User: The target is crossover junction endodeoxyribonuclease RuvC from a Rhodothermaceae bacterium.

Target sequence: MRILGIDPGSSQTGYGVIDADNRVHGYGVVALTGDHMLRIQTIYHEVTRLVTQLKPNTCAIEMPVYGSNPQAMLKLGRAQAAAMLAILNQGLSVAQYTPKTVKRSVTGNGNASKEQVAYMVSSLLKFEGLNEGVPHDASDALAVAFCHKERELTGKKSDQPRYSGWAAFVRENPDRVIEGK

Starting minibinder: GDEDYERVVDFVQTLSPADYREVVDMLSRLSDSAFLVFLAFMRAREISSREQLAAVREVIEALLERQRQ

Co-folded model of the target and the binder:
């Protein structure tokens, strides 16, 4: 199972593909040049190519953050729609996640910084053959893919978490954690 | 589910008494959501022994840093 994560941006669109074992199969950015209409077309063609090349089974995209600049929000929405359409036209569904949900899934905190997200992405994922630092431009897209993967694992009823956290585990298993009784 | 918790228990049992107390204390300070991320880390890296303690400590510290802000 391969999960494609997409992070639409104003000057580039990030992408990342991971599997259920947290192996990274591809990541990078789609550089956007030219006017806005050309950028929309570029996103559609490049995401189509990525789906064809990397063969994800499921896809996820980060929702734009609505801020004080309406023109920027309109452009991000169009970029998101182009990516979504490319995925849909390949016969795949696309899940959407807020930035807060993505940050929480990777760091445990919905208000995490980009640096903390990048650090946790590099800690959680296996970058075969890569010795570079955490790629900030692609780390958000990898985080989207991770968020979606974790949500699908949680959907497996036979493996639903029995405990909400460490404190609950220790409370119900006091003889398993020495000196913690 | 339970397999993830067993991995944590098995790992802490490989530690010296001082490191055991430190790690268990640090784990007790993680929020529920941060601890679930920690479990994902332990699974992804197949953490099993004290030779990996430095990496484990760094991740727990990173998760705790956000909680204090």
């Amino acid at each position: 199972m391969r999960i494609l994560g997409i992070d639409p941006g104003s000057s580039q669109t990030g992408y990342g593909v991971i599997d259920a074992d947290n192996r990274v199969h591809g990541y990078g950015v789609v550089a956007l040049t030219g006017d806005h209409m050309l950028r929309i077309q570029t996103i559609y063609h490049e995401v189509t190519r990525l789906v064809t090349q990397l063969k994800p089974n499921t896809c996820a995209i980060e929702m734009p953050v609505y801020g004080s600049n309406p023109q920027a929000m309109l452009k991000l929405g169009r970029a998101q729609a182009a990516a979504m359409l490319a995925i849909l036209n390949q016969g795949l569904s696309v899940a959407q996640y807020t930035p807060k949900t993505v940050k929480r899934s990777v760091t445990g905190n919905g208000n995490a910084s980009k640096e903390q997200v990048a650090y946790m992405v590099s800690s959680l994922l296996k970058f075969e053959g890569l010795n570079e630092g955490v790629p900030h431009d692609a780390s958000d897209a990898l985080a989207v893919a991770f968020c979606h993967k974790e949500r699908e694992l949680t959907g497996k009823k036979s493996d639903q978490p029995r405990y909400s956290g460490w404190a609950a585990f220790v409370r119900e298993n006091p003889d398993r954690v020495i000196e913690g009784k | 589910g339970d397999e993830d918790y067993e991995r944590v228990v098995d790992f802490v049992q490989t530690l010296s008494p001082a490191d055991y107390r430190e790690v268990v204390d640090m784990l007790s300070r993680l929020s529920d959501s941060a601890f679930l991320v920690f479990l994902a880390f332990m699974r992804a890296r197949e953490i099993s022994s004290r030779e990996q303690l430095a990496a484990v400590r760094e991740v727990i510290e990173a998760l705790l840093e956000r909680q204090r802000q």

All structures and effects here come from comparing computed models of the interface, rather than from measurements.

What does R66→D do in the binder's fourth helix?

Reply: Predicted affinity is about the same. Arginine lies against target N109, A112 and Q116 and hydrogen-bonds to the backbone of N111. Aspartate keeps the bond from its own backbone to target N109 and trades most of the rest for a hydrogen bond to Q116, apparently an even exchange. The starting design remains the current lead.

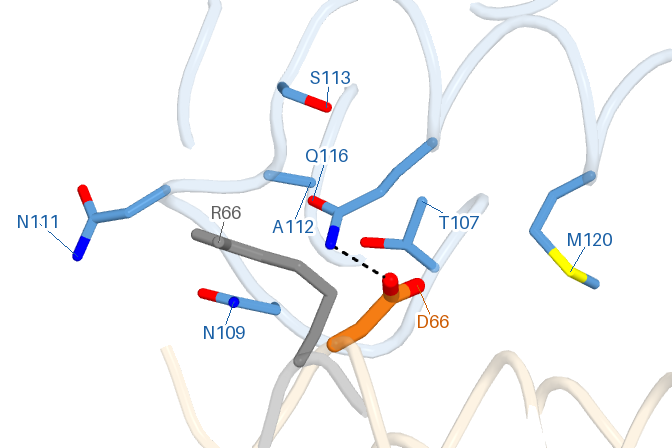
R66→D near target N109, N111 and Q116, with the old side chain gray, the new one orange and target residues blue. Each close-up shows one of several predicted models, with close polar atoms joined by dashes; the discussion ignores those that don't recur across predictions.

User: What about R45→Q in helix 3?

Reply: Predicted affinity falls. Arginine hydrogen-bonds to the target backbone at S122, S123 and L125, while the mutant cannot be placed reliably. Glutamine is shorter and has fewer donors, so it probably cannot span those carbonyls. The binder keeps R45.

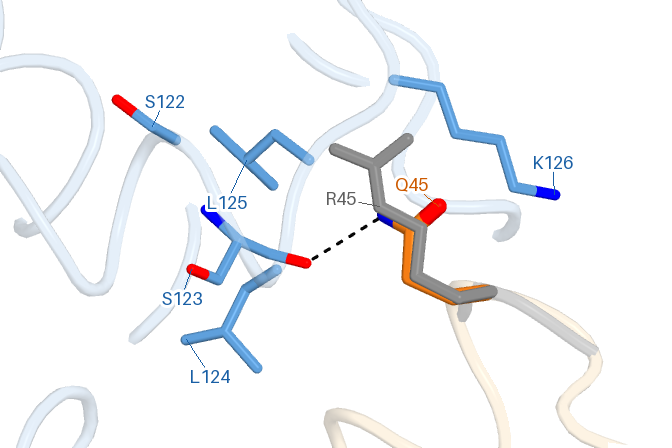
R45→Q beside target S122, S123 and L125.

User: And Y20→R with L27→F, both in helix 2?

Reply: The pair is expected to enhance affinity, and this mutant becomes the current lead. Binder Y20 touches target I178 and bonds to its backbone, whereas arginine finds no lasting partner. Binder F27, like the leucine, rests against target W166, which binder V24 now meets too. An aromatic ring may suit that tryptophan better, but neither swap is tested alone.

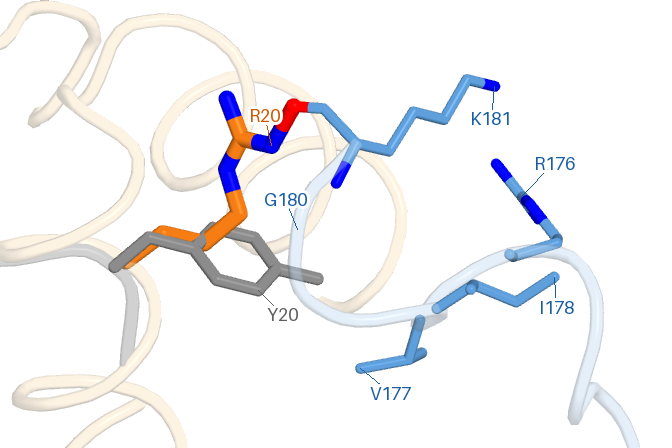
Y20→R near target V177 and I178.

User: How does L63→K in helix 4 fare?

Reply: It is far less likely to bind, by the model. Leucine sits against target T107 and M120, and with lysine no dependable binding arrangement emerges. Burying a charge on this largely nonpolar patch is the likely cost, and leucine stays.

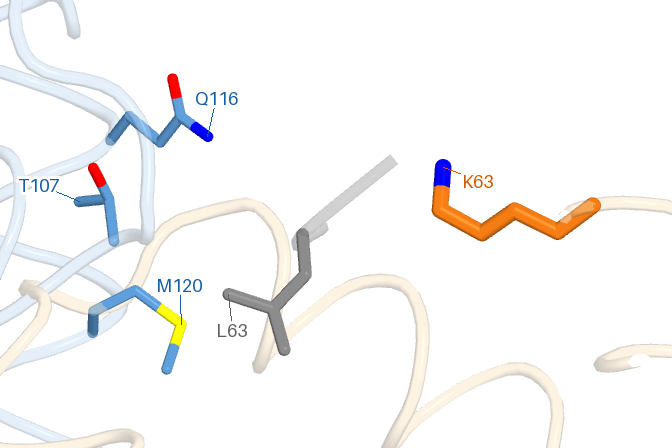
L63→K laid onto the earlier design's pose, near target T107 and M120.

User: What happens with S33→A in helix 3?

Reply: The modelled interaction is essentially as strong as before. Both residues touch target G108, suggesting that the hydroxyl adds little. Binder V9 also picks up a contact with target R176, but the swap is not carried forward.

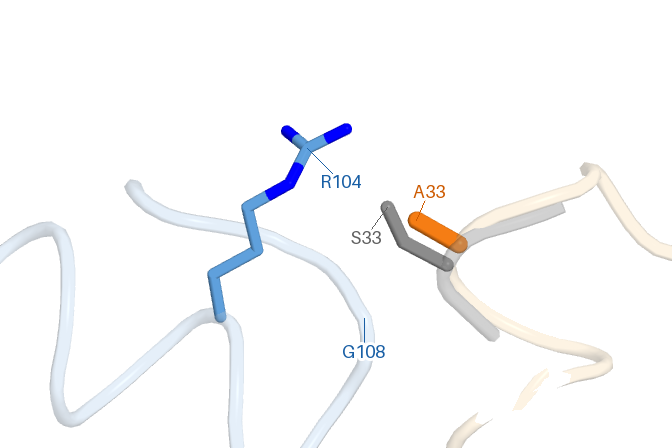
S33→A beside target R104 and G108.

User: How about D32→V in helix 3 with Q67→N in helix 4?

Reply: Predicted affinity is much lower, so both are dropped. Binder D32 hydrogen-bonds to target S164, Q67 has no consistent partner, and the mutant's placement is uncertain. Valine's side chain cannot make that bond, a plausible cause, though the swaps' effects cannot be separated.

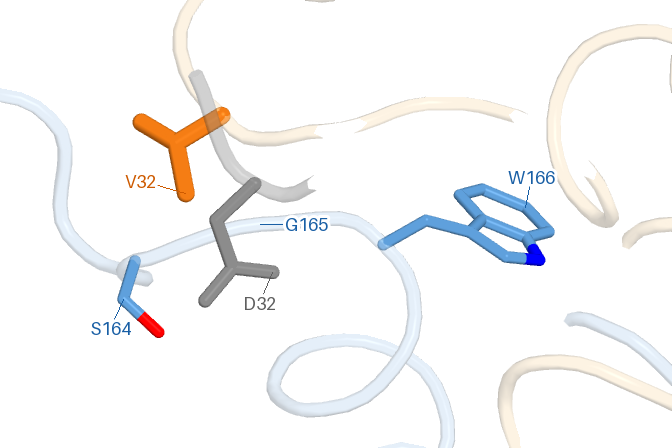
D32→V laid onto the earlier design's pose, by target S164, G165 and W166.

User: What does V9→I in helix 1 do alongside A40→V in helix 3?

Reply: Together they are expected to reduce affinity greatly. Binder V9 rests on target F169, while A40 just grazes target L124, F146 and E150. The model finds no convincing fit for the mutant. Both swaps add bulk, so either might crowd the interface or the binder's own core. Neither is kept.

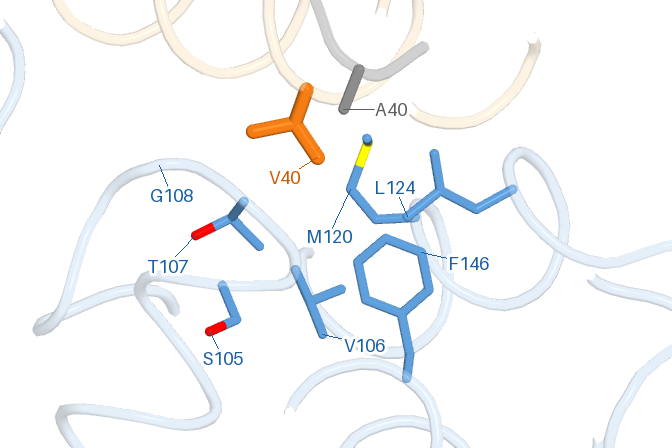
A40→V near target V106, L124 and F146.

User: And V37→E in helix 3?

Reply: The modelled interaction gets much weaker. Valine nestles against target V106 and T107, and glutamate leaves the complex poorly defined. A carboxylate there would probably shed water without gaining a compensating partner. Valine stays.

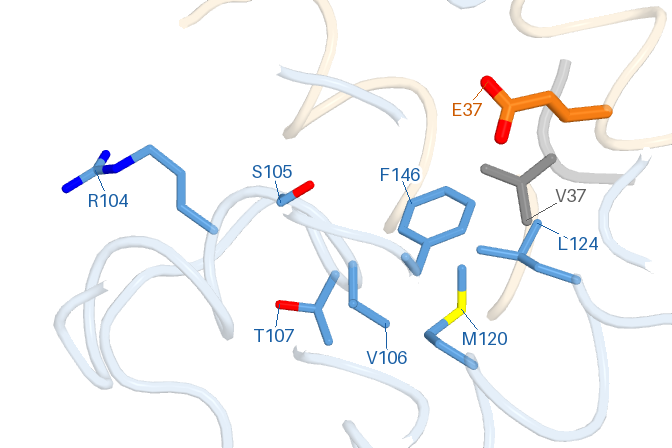
V37→E beside target V106 and T107.

User: What about its neighbor, L36→K?

Reply: Predicted affinity is lower, leaving the current lead in place. Leucine touches target P161, but lysine holds no stable contact. Binder D32 also loses target S164, and binder V24 loses target W166. New contacts from binder Y5 and V9 to target W166 and R176, respectively, apparently do not compensate. Leucine may help seat this target loop.

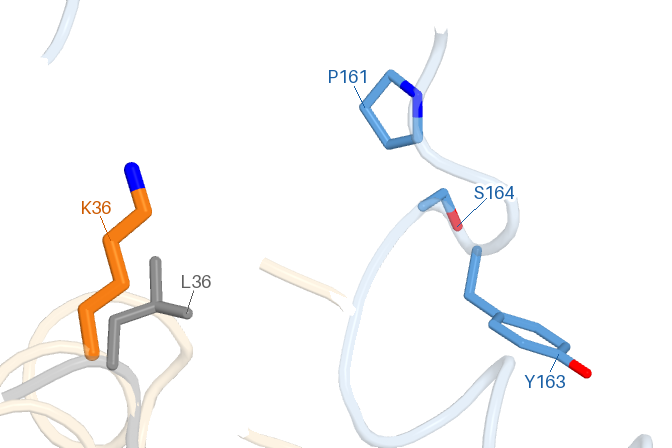
L36→K near target P161, Y163 and S164.

User: How does R66→A in helix 4 compare?

Reply: Predicted affinity rises sharply, making this mutant the current lead. In the preceding lead, arginine no longer has a steady hold on the target. Alanine bonds through its backbone to target N109, and binder Q69 gains target Q116, although binder V37 loses target T107. A small, helix-favoring residue may let this end settle against the target. Aspartate, also short but charged and less suited to helices, brings no such gain in the starting design.

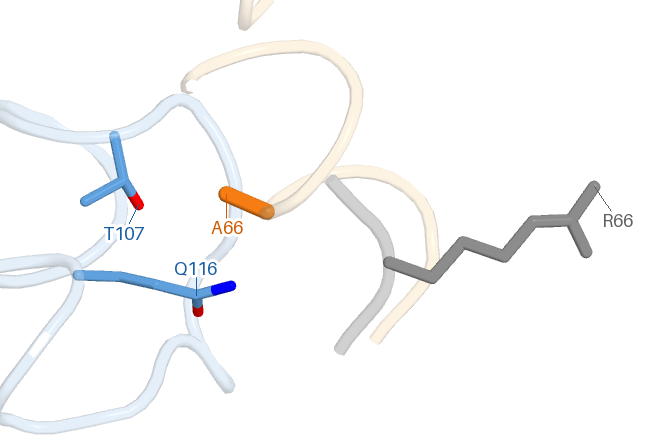
R66→A near target T107 and Q116, with the old binder laid onto the new pose.

User: What does R20→W do in helix 2?

Reply: By the model, this mutant is much less likely to bind. Arginine only brushes target I178, and the tryptophan version has no reliable placement. So faint a contact does not explain the loss, especially as another aromatic, tyrosine, fits here in the starting design. Arginine is retained.

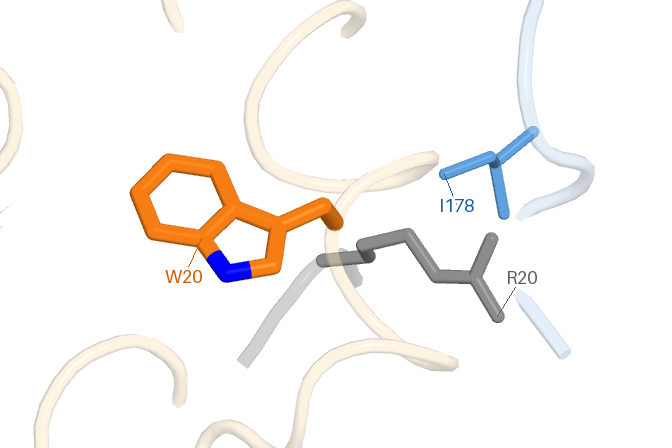
R20→W laid onto the earlier design's pose, beside target I178.

User: And V59→L in helix 4?

Reply: Predicted affinity falls steeply, so valine stays. It lightly touches target Y119, M120 and S123, whereas leucine keeps no regular contact. The longer side chain may not fit between the helices, though the contacts alone do not establish that.

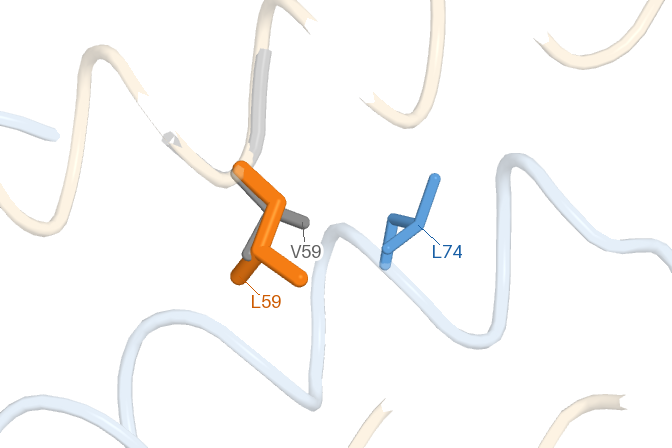
V59→L with target L74, the old binder laid onto the new pose.

User: What comes of A34→L in helix 3 plus L63→F in helix 4?

Reply: The modelled interaction becomes far weaker, and neither swap is kept. Binder A34 skims target G108, while L63 fits against target T107 and M120. How the mutant would dock is unclear. Larger side chains could hold the surfaces apart, but either swap might be responsible.

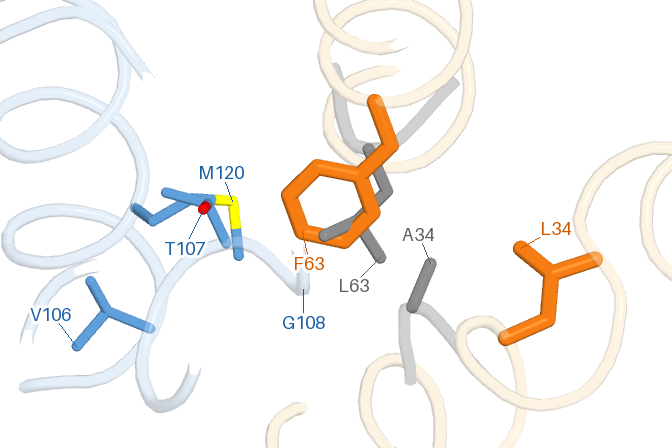
L63→F and A34→L laid onto the earlier design's pose, near target T107, G108 and M120.

User: How about E65→S in helix 4?

Reply: Predicted affinity is higher, and this becomes the current lead. Glutamate and serine both make only glancing contact with target Q116, so the contacts leave the gain unexplained.

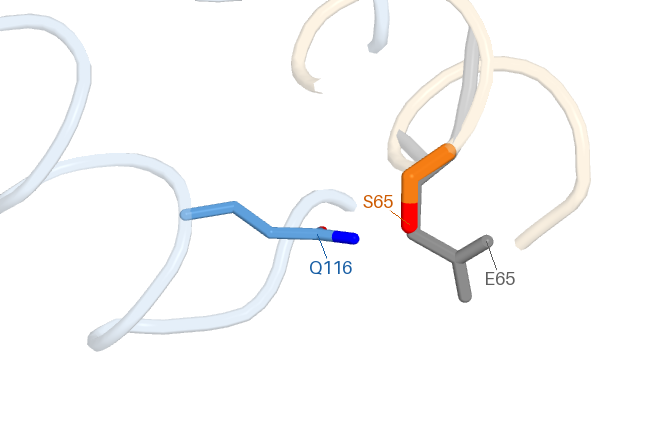
E65→S beside target Q116.

User: What does F41→Q do in helix 3?

Reply: It is expected to reduce affinity substantially, so phenylalanine stays. The ring lies against target S123. Glutamine touches target S123 and L124 and bonds to the S123 backbone, while binder Y5 and E58 gain hydrogen bonds to the target's Y163 backbone and Y119, respectively. However, binder R45 loses its bonds to the backbone of target S122 and L125. The new polar contacts probably cannot repay losing the ring and disturbing that arginine.

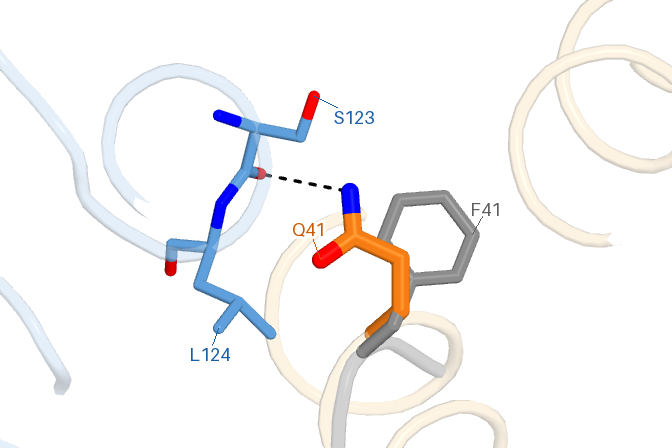
F41→Q beside target S123 and L124.

User: Which design comes out best overall?

Reply: The one carrying Y20→R, L27→F, E65→S and R66→A. Its predicted affinity is far higher than the starting design's, and its interface is modelled with confidence.

Its sequence: GDEDYERVVDFVQTLSPADRREVVDMFSRLSDSAFLVFLAFMRAREISSREQLAAVREVIEALLSAQRQ

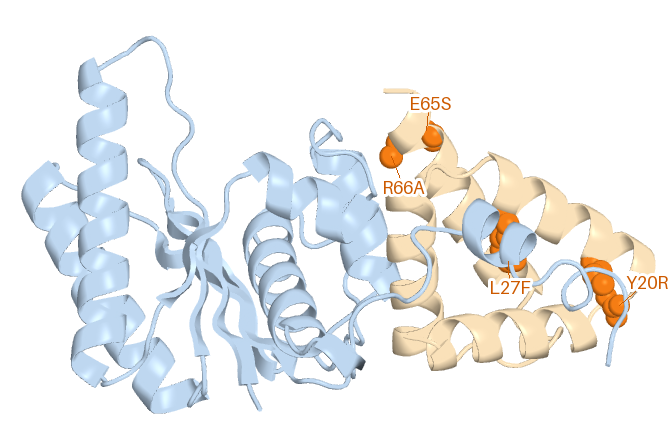
The whole final complex, with the target pale blue, the binder pale orange and side chains that differ from the start as orange spheres.

User: What does this target want from a binder?

Reply: The predictions favor closely fitted nonpolar side chains in two regions. Binder V8, V24, F27 and F35 gather around target W166, with binder Y5 and V9 on target F169. Along the target's helices, binder V37 meets target V106, F41 meets target S123, and V59 and L63 meet target M120.

They also favor specific polar partners: arginine at binder 45 for the target backbone at S122, S123 and L125, and probably aspartate at binder 32 for target S164, supported by leucine at binder 36. Binder D2, E6 and R43 form salt bridges with target R162, R176 and E150, respectively, though no swap tests them. Near the binder's end, serine at 65 and alanine at 66 are preferred.

The models argue against charges at binder 36, 37 and 63, glutamine at 41 or 45, tryptophan at 20 and leucine at 59. Extra bulk at 9 and 40, or at 34 and 63, is also disfavored, although that evidence comes only from paired swaps.